# Side-chain replacements in a minibinder against a bacterial S30EA protein

The target is the bacterial sigma 54 modulation protein / S30EA ribosomal protein.

Target sequence: MQIQVSTDNHIKGSDEFFQKVSAEVERGLSRFAEQITRVEVHLSDVNGPKGGGDDKRCLLEARLAGRQPIAVTHEAATVDEAIVEACEKMERSIESLLGRLDPKGQTSFGGDQVI

Starting binder sequence: GPEEAEENARFEGISMYFDMKRMIEEGSLSVRAGRRYKRRIKELLREFPSIEILRIALRLVNRFLRNQ

Predicted complex (target, then binder):
Amino acid sequence: MQIQVSTDNHIKGSDEFFQKVSAEVERGLSRFAEQITRVEVHLSDVNGPKGGGDDKRCLLEARLAGRQPIAVTHEAATVDEAIVEACEKMERSIESLLGRLDPKGQTSFGGDQVI
Amino acid sequence: GPEEAEENARFEGISMYFDMKRMIEEGSLSVRAGRRYKRRIKELLREFPSIEILRIALRLVNRFLRNQ
Repeated sequence: MQIQVSTDNHIKGSDEFFQKVSAEVERGLSRFAEQITRVEVHLSDVNGPKGGGDDKRCLLEARLAGRQPIAVTHEAATVDEAIVEACEKMERSIESLLGRLDPKGQTSFGGDQVI
Repeated sequence: GPEEAEENARFEGISMYFDMKRMIEEGSLSVRAGRRYKRRIKELLREFPSIEILRIALRLVNRFLRNQ
């Protein structure tokens, strides 16, 4: 899968930071690496001076081969929590989509028929 | 520097969390490996007590070890 990371003006990122985020998102979504063609990651700092609360936002948009994109967001006090929770939301969304669309098609992958 | 060390600890925390989660789901995380993860997480939390992903990872490994 291809991963692109961007930030807003309130989060300054080096090339090393973007590579680390890309690597961890790839790790967090690796279970679906064959279904995902592209992931866009957007990190932002919302309400940082005012809330004292959940002011880091991670938006993920995953493009699945031959399907509509899935988008999720999560806000947390830290960027690391926002990334992890957004990846978990995405994982659950992809599971739900794939399970609903072809619950019987799993036998074509040799499930219970594997010797 | 100190800021670089904290950033490295944050990303190490994310990596450990995702690795443990995958191994737990696959049934491949051993008790010995779980105890090693717990030791490293606690070591980092002593140095960087504000890193939330380390607390999340600690809860995951503690729950795993209780179920053994």

Every effect described here comes from comparing predicted interfaces, so structures and outcomes alike are computed rather than measured.

## The binder's first and third helices

The first trial makes two replacements in the binder's first helix, F11V and I14R, and predicted binding is far weaker. In the starting design, F11 lies against target F17, K20, V21 and E24, while I14 meets target E24, D80 and V84. The variant cannot be placed reliably on the target. Shrinking one hydrophobic side chain and charging the other probably spoils this packing, though their effects cannot be separated here.

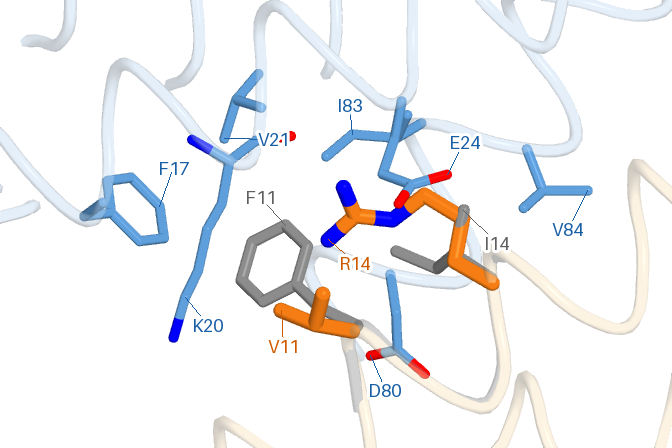
F11V and I14R laid onto the earlier design's pose, with old side chains gray, new ones orange, and target residues including F17, V21 and V84 blue. Throughout, dashed lines are the polar contacts of just the one model drawn; the discussion ignores those that don't recur across predictions.

Trial 2 puts I56R into the third helix of the starting binder. Predicted binding becomes much stronger. Isoleucine rests against target E81, whereas arginine forms salt bridges with target E85 and E88. A long, positive side chain seems to suit this acidic stretch well enough to outweigh a lost backbone hydrogen bond between binder I53 and target D80. This becomes the best design so far.

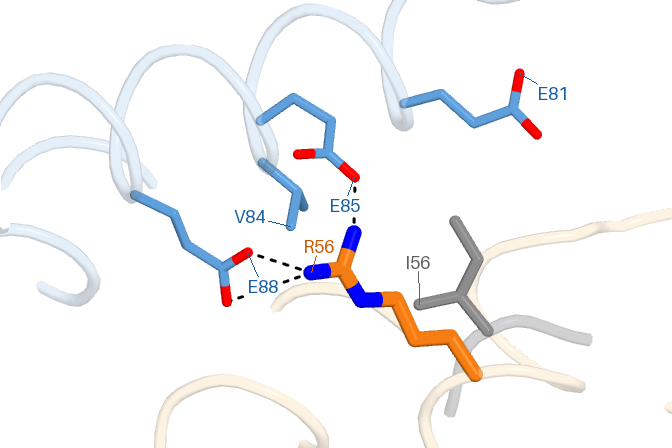
I56R beside target E81, V84, E85 and E88.

Trial 3 pairs R10N with D19E, a combination predicted to be very harmful. Asparagine still touches target D80 but cannot keep the salt bridge that R10 makes there. Glutamate at binder position 19 preserves the bridge to target R27, and binder R22 gains contact with target R31. The lost charge pair is the likelier cause, although this trial does not isolate it. Neither replacement is kept.

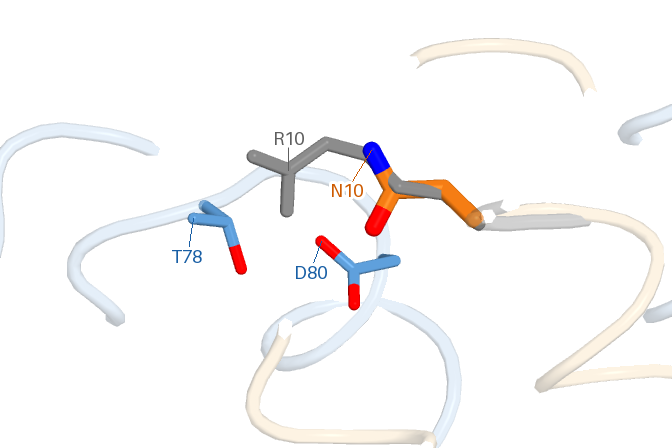
R10N with target T78 and D80.

In trial 4, E25R gives stronger predicted binding. The binder's glutamate sits near target E91, an unfavorable pairing of negative charges. Arginine removes that pairing and lies against target R31. Since R31 is also positive, charge alone does not explain the result; the added packing may outweigh the new repulsion. E25R joins I56R in the best design so far.

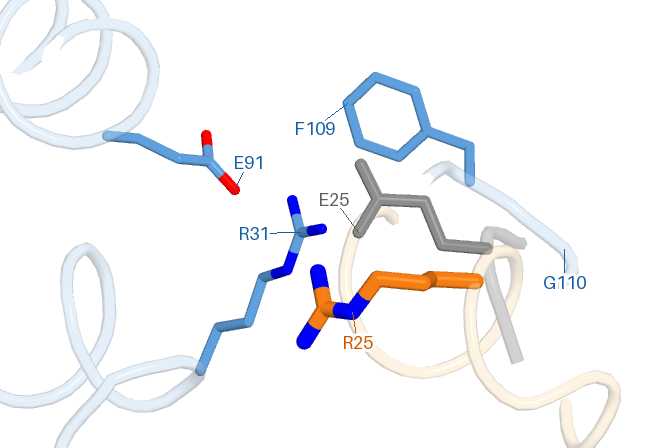
E25R among target R31, E91, F109 and G110.

Trial 5 replaces two binder phenylalanines through F11H and F18Q, and predicted binding is much weaker. Beforehand, F11 covers the patch around target F17 and V21, and F18 contacts target R27, G28, V84 and C87. No dependable arrangement emerges for the variant. Both new side chains are more polar, which plausibly makes them poor substitutes on these surfaces. Both phenylalanines stay.

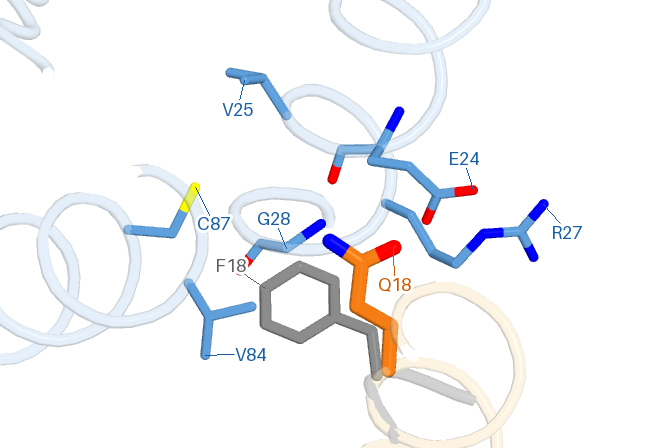
F18Q overlaid on the earlier design's pose, near target R27, G28, V84 and C87.

Trial 6 combines R25K and R56E. The pair is predicted to be very harmful and is dropped. In the best design so far, R25 touches target R31 and R56 bridges to target E85 and E88; the variant's position is too uncertain to assign contacts. Lysine conserves the charge at 25, so suspicion falls mainly on the glutamate at 56, which would face the target's acids.

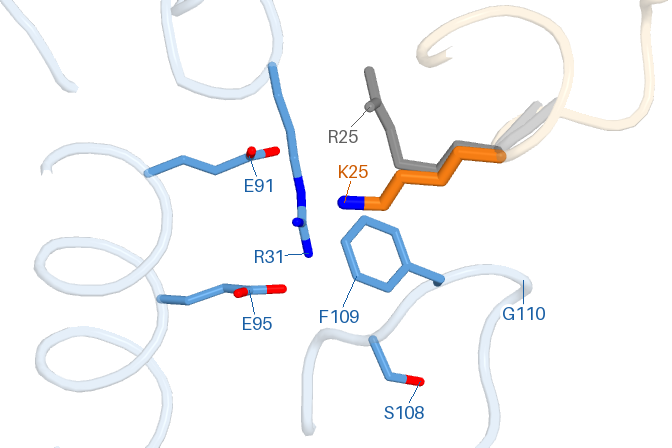
R25K superimposed on the earlier design's pose, with target residues including R31, E91 and F109.

With I14Y and S15K, trial 7 has far weaker predicted binding. Binder I14 fits against target E24, D80 and V84, while S15 hydrogen-bonds to target E24 and touches R27. The variant has no trustworthy docked structure. Two larger side chains may crowd this close approach between the helices, but either could be responsible, and neither is carried forward.

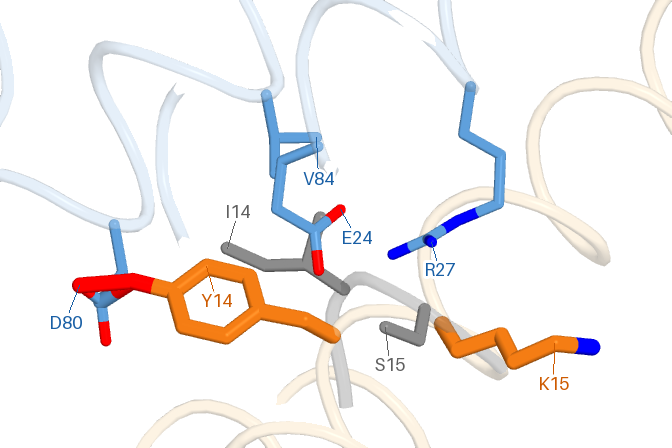
I14Y and S15K with target E24, R27, D80 and V84.

Trial 8 introduces R25L and R56M, and predicted binding is weaker. Leucine keeps the contact with target R31 without bringing a like charge. Methionine only grazes target E81, V84 and E85, and the salt bridges to E85 and E88 disappear. Their loss is the most plausible explanation, despite added contact between binder I53 and target D80. Both arginines remain.

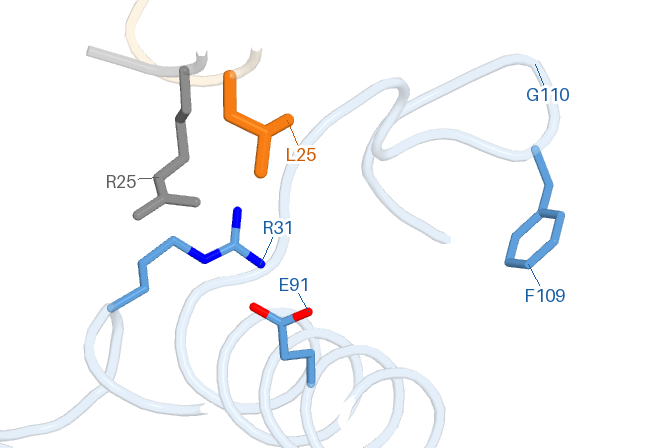
R25L near target R31, E91, F109 and G110.

## Around target D80, E81 and V84

Trial 9 reverses two binder charges with E47R and E52K, leaving predicted binding about the same. Position 47, in the second helix, makes no consistent target contact with either side chain. At 52, lysine turns a repulsion with target E81 into a salt bridge. That looks favorable, so the contacts do not explain the lack of gain. The pair is not adopted.

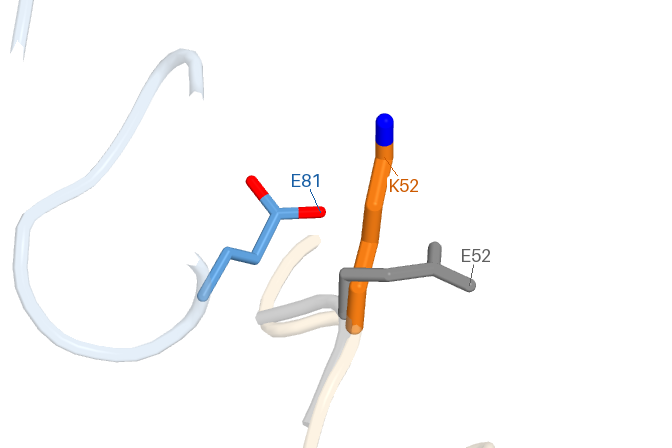
E52K next to target E81.

Trial 10 combines E52K with I14L, and this pair is predicted to be helpful. Leucine keeps isoleucine's contacts with target E24, D80 and V84 and also reaches I83, perhaps because it branches farther from the backbone. K52 lies against target E81, this time without a salt bridge, and binder Y17 loses its packing against target E88. The previous trial hints that leucine matters, but neither replacement is isolated. Both enter the best design so far.

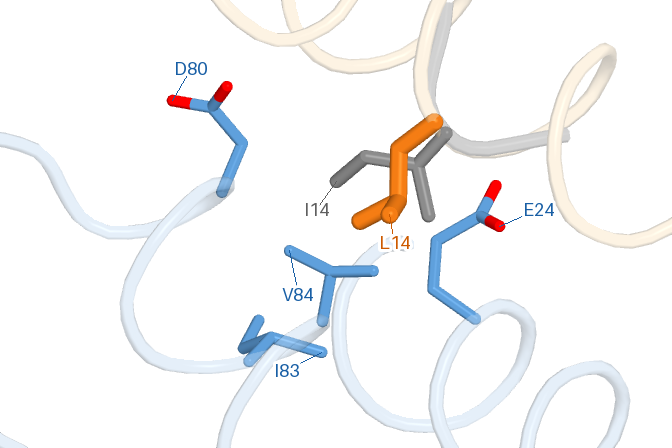
I14L among target E24, D80, I83 and V84.

## The middle of the binder's first helix

K21H, in trial 11, is predicted to be harmless but no improvement. Binder K21 forms salt bridges with target E88 and E91, while histidine makes no lasting contact. The contacts alone would suggest a penalty. One possibility is that these bridges contribute little because water competes for the charged groups. The design keeps K21.

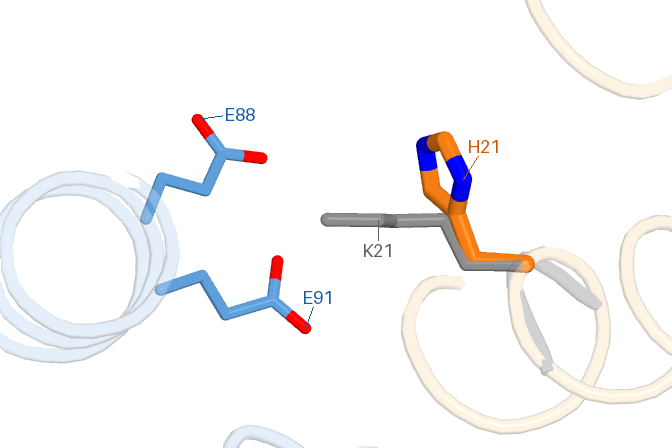
K21H with target E88 and E91.

Trial 12 makes F18M, which weakens predicted binding. Methionine retains contact with target R27, G28, V84 and C87 but no longer reaches E24, and the backbone hydrogen bond between binder S15 and target E24 also goes. A flexible chain probably fills this site less completely than a broad ring, especially over a glycine, which leaves room at the target's surface. F18 is retained.

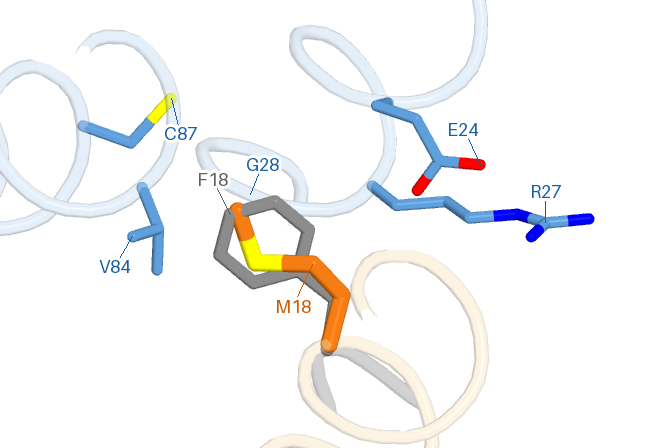
F18M beside target E24, R27, G28, V84 and C87.

Trial 13 tests L14Y alone, and predicted binding is far weaker. Leucine nestles among target E24, D80, I83 and V84; with tyrosine, the complex cannot be modelled with confidence. The ring and its hydroxyl are probably too bulky for this space. This suggests that tyrosine could account for the result of trial 7 without any contribution from S15K.

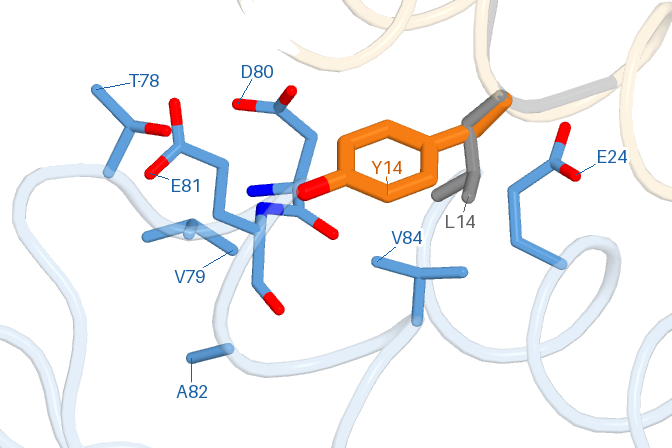
L14Y laid onto the earlier design's pose, near target E24, D80, E81 and V84.

In trial 14, L14R is predicted to be very harmful. Leucine's packing gives way to an uncertain placement of the whole binder. Target E24 and D80 might seem to invite a positive charge, but the site also includes hydrophobic I83 and V84, and it apparently cannot accommodate a long, charged side chain. Arginine here may likewise have been enough to cause the loss in the first trial.

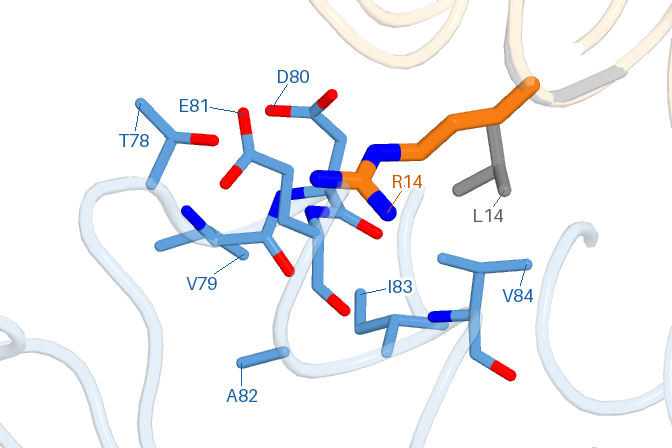
L14R overlaid on the earlier design's pose, with target residues including D80, I83 and V84.

Trial 15 brings A9I together with S15R, and predicted binding is essentially unchanged. Binder position 9 has no persistent target contact before or after. Arginine at 15 trades serine's hydrogen bonds to target E24 and R27 for packing against the same residues. Binder E7 and Y17 also gain packing against target F17 and E88, respectively. These changes may balance out, so position 15 appears able to accept a long side chain. Neither replacement is kept.

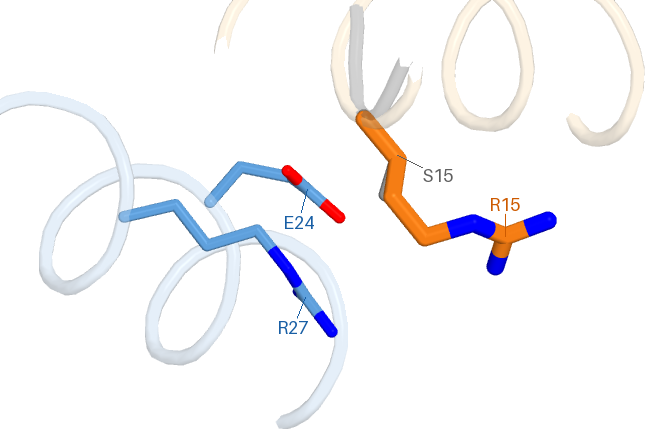
S15R with target E24 and R27.

Trial 16 makes L14H, and predicted binding is much weaker. No reliable interface takes the place of leucine's contacts around target I83 and V84. Histidine is smaller than tyrosine and usually uncharged, so neither great bulk nor charge seems necessary to disrupt the site. Taken together, the variants suggest a need for compact, aliphatic side chains. L14 stays.

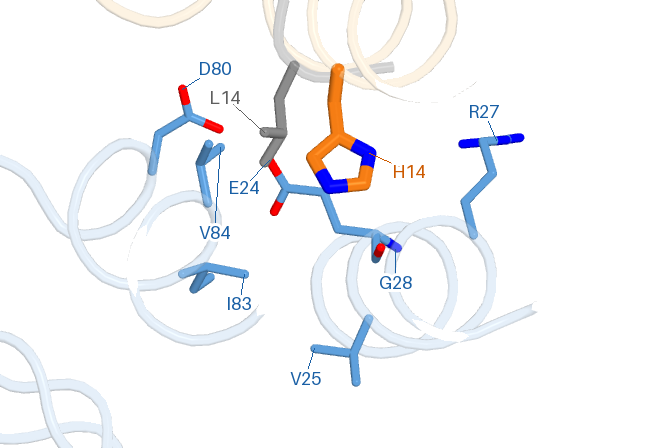
L14H among target residues including E24, D80, I83 and V84.

## Beside target E81 and R27

The replacement in trial 17, K52A, is predicted to be harmful. Lysine lies along target E81, which alanine scarcely reaches. Binder L14 also loses contact with target I83 and V84. A long side chain at 52 may therefore help seat the binder, which would also fit the similar showing of glutamate and lysine in trial 9. K52 is retained.

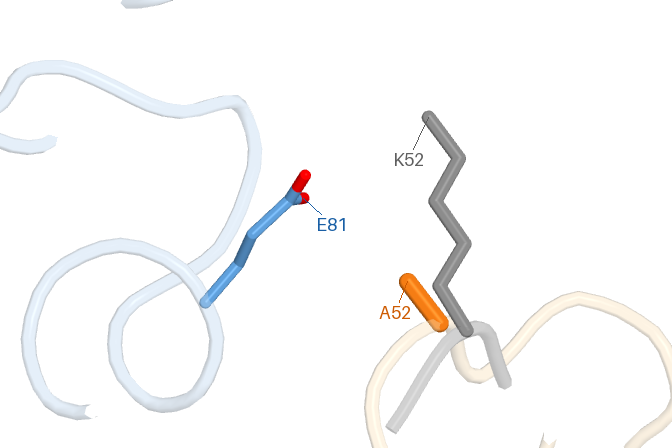
K52A next to target E81.

Trial 18 tests D19E by itself, with no appreciable change in predicted binding. Aspartate and glutamate both form a salt bridge with target R27, so the extra methylene seems easy to accommodate. Although the surrounding design has changed since trial 3, this points to R10N as the damaging member of that pair. D19 stays.

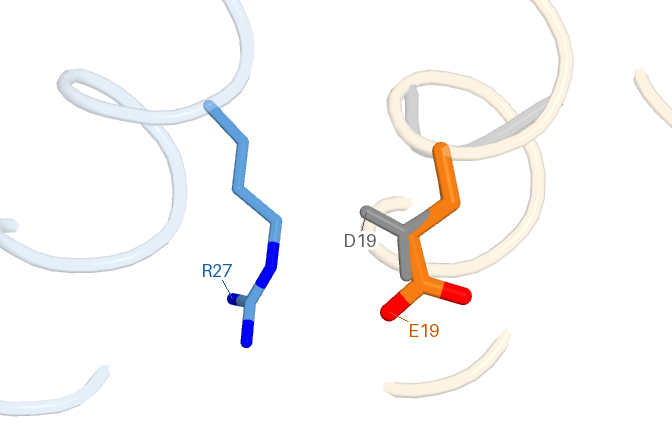
D19E beside target R27.

## The whole interface

The best design overall comes from trial 10 and carries I14L, E25R, E52K and I56R. Its predicted binding is far stronger than that of the starting design, and its interface is modelled with confidence.

Final binder sequence: GPEEAEENARFEGLSMYFDMKRMIREGSLSVRAGRRYKRRIKELLREFPSIKILRRALRLVNRFLRNQ

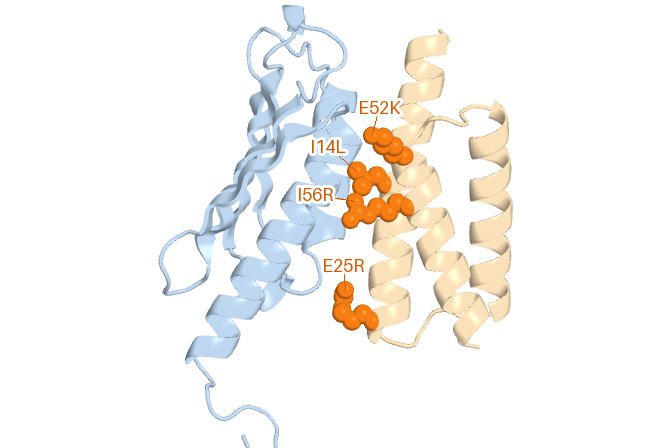
The final complex, with the target pale blue, the binder pale orange, and side chains that differ from the start as orange spheres.

The predictions favor a hydrophobic center on the binder's first helix, formed by positions 11, 14 and 18. Position 14 suits leucine or isoleucine against target V84 and its neighbors. Position 18 prefers phenylalanine to methionine over target G28 and C87. Phenylalanine is also the safest choice at 11, facing target F17 and V21, although it is only ever replaced alongside another residue.

Around that center, the predictions favor long, positive side chains. The clearest case is arginine at binder position 56, pairing with target E85 and E88. Arginine at 10 probably matters for its bridge to target D80, while arginine at 25 and lysine at 52 supply packing against target R31 and E81. Binder positions 15, 19 and 21 tolerate the replacements S15R, D19E and K21H, and positions 9 and 47 offer no steady contact.

The changes to avoid, by these predictions, are tyrosine, histidine or arginine at binder position 14, polar substitutes for the pair of phenylalanines, shortening 52 to alanine, and probably any loss of positive charge at 10 or 56.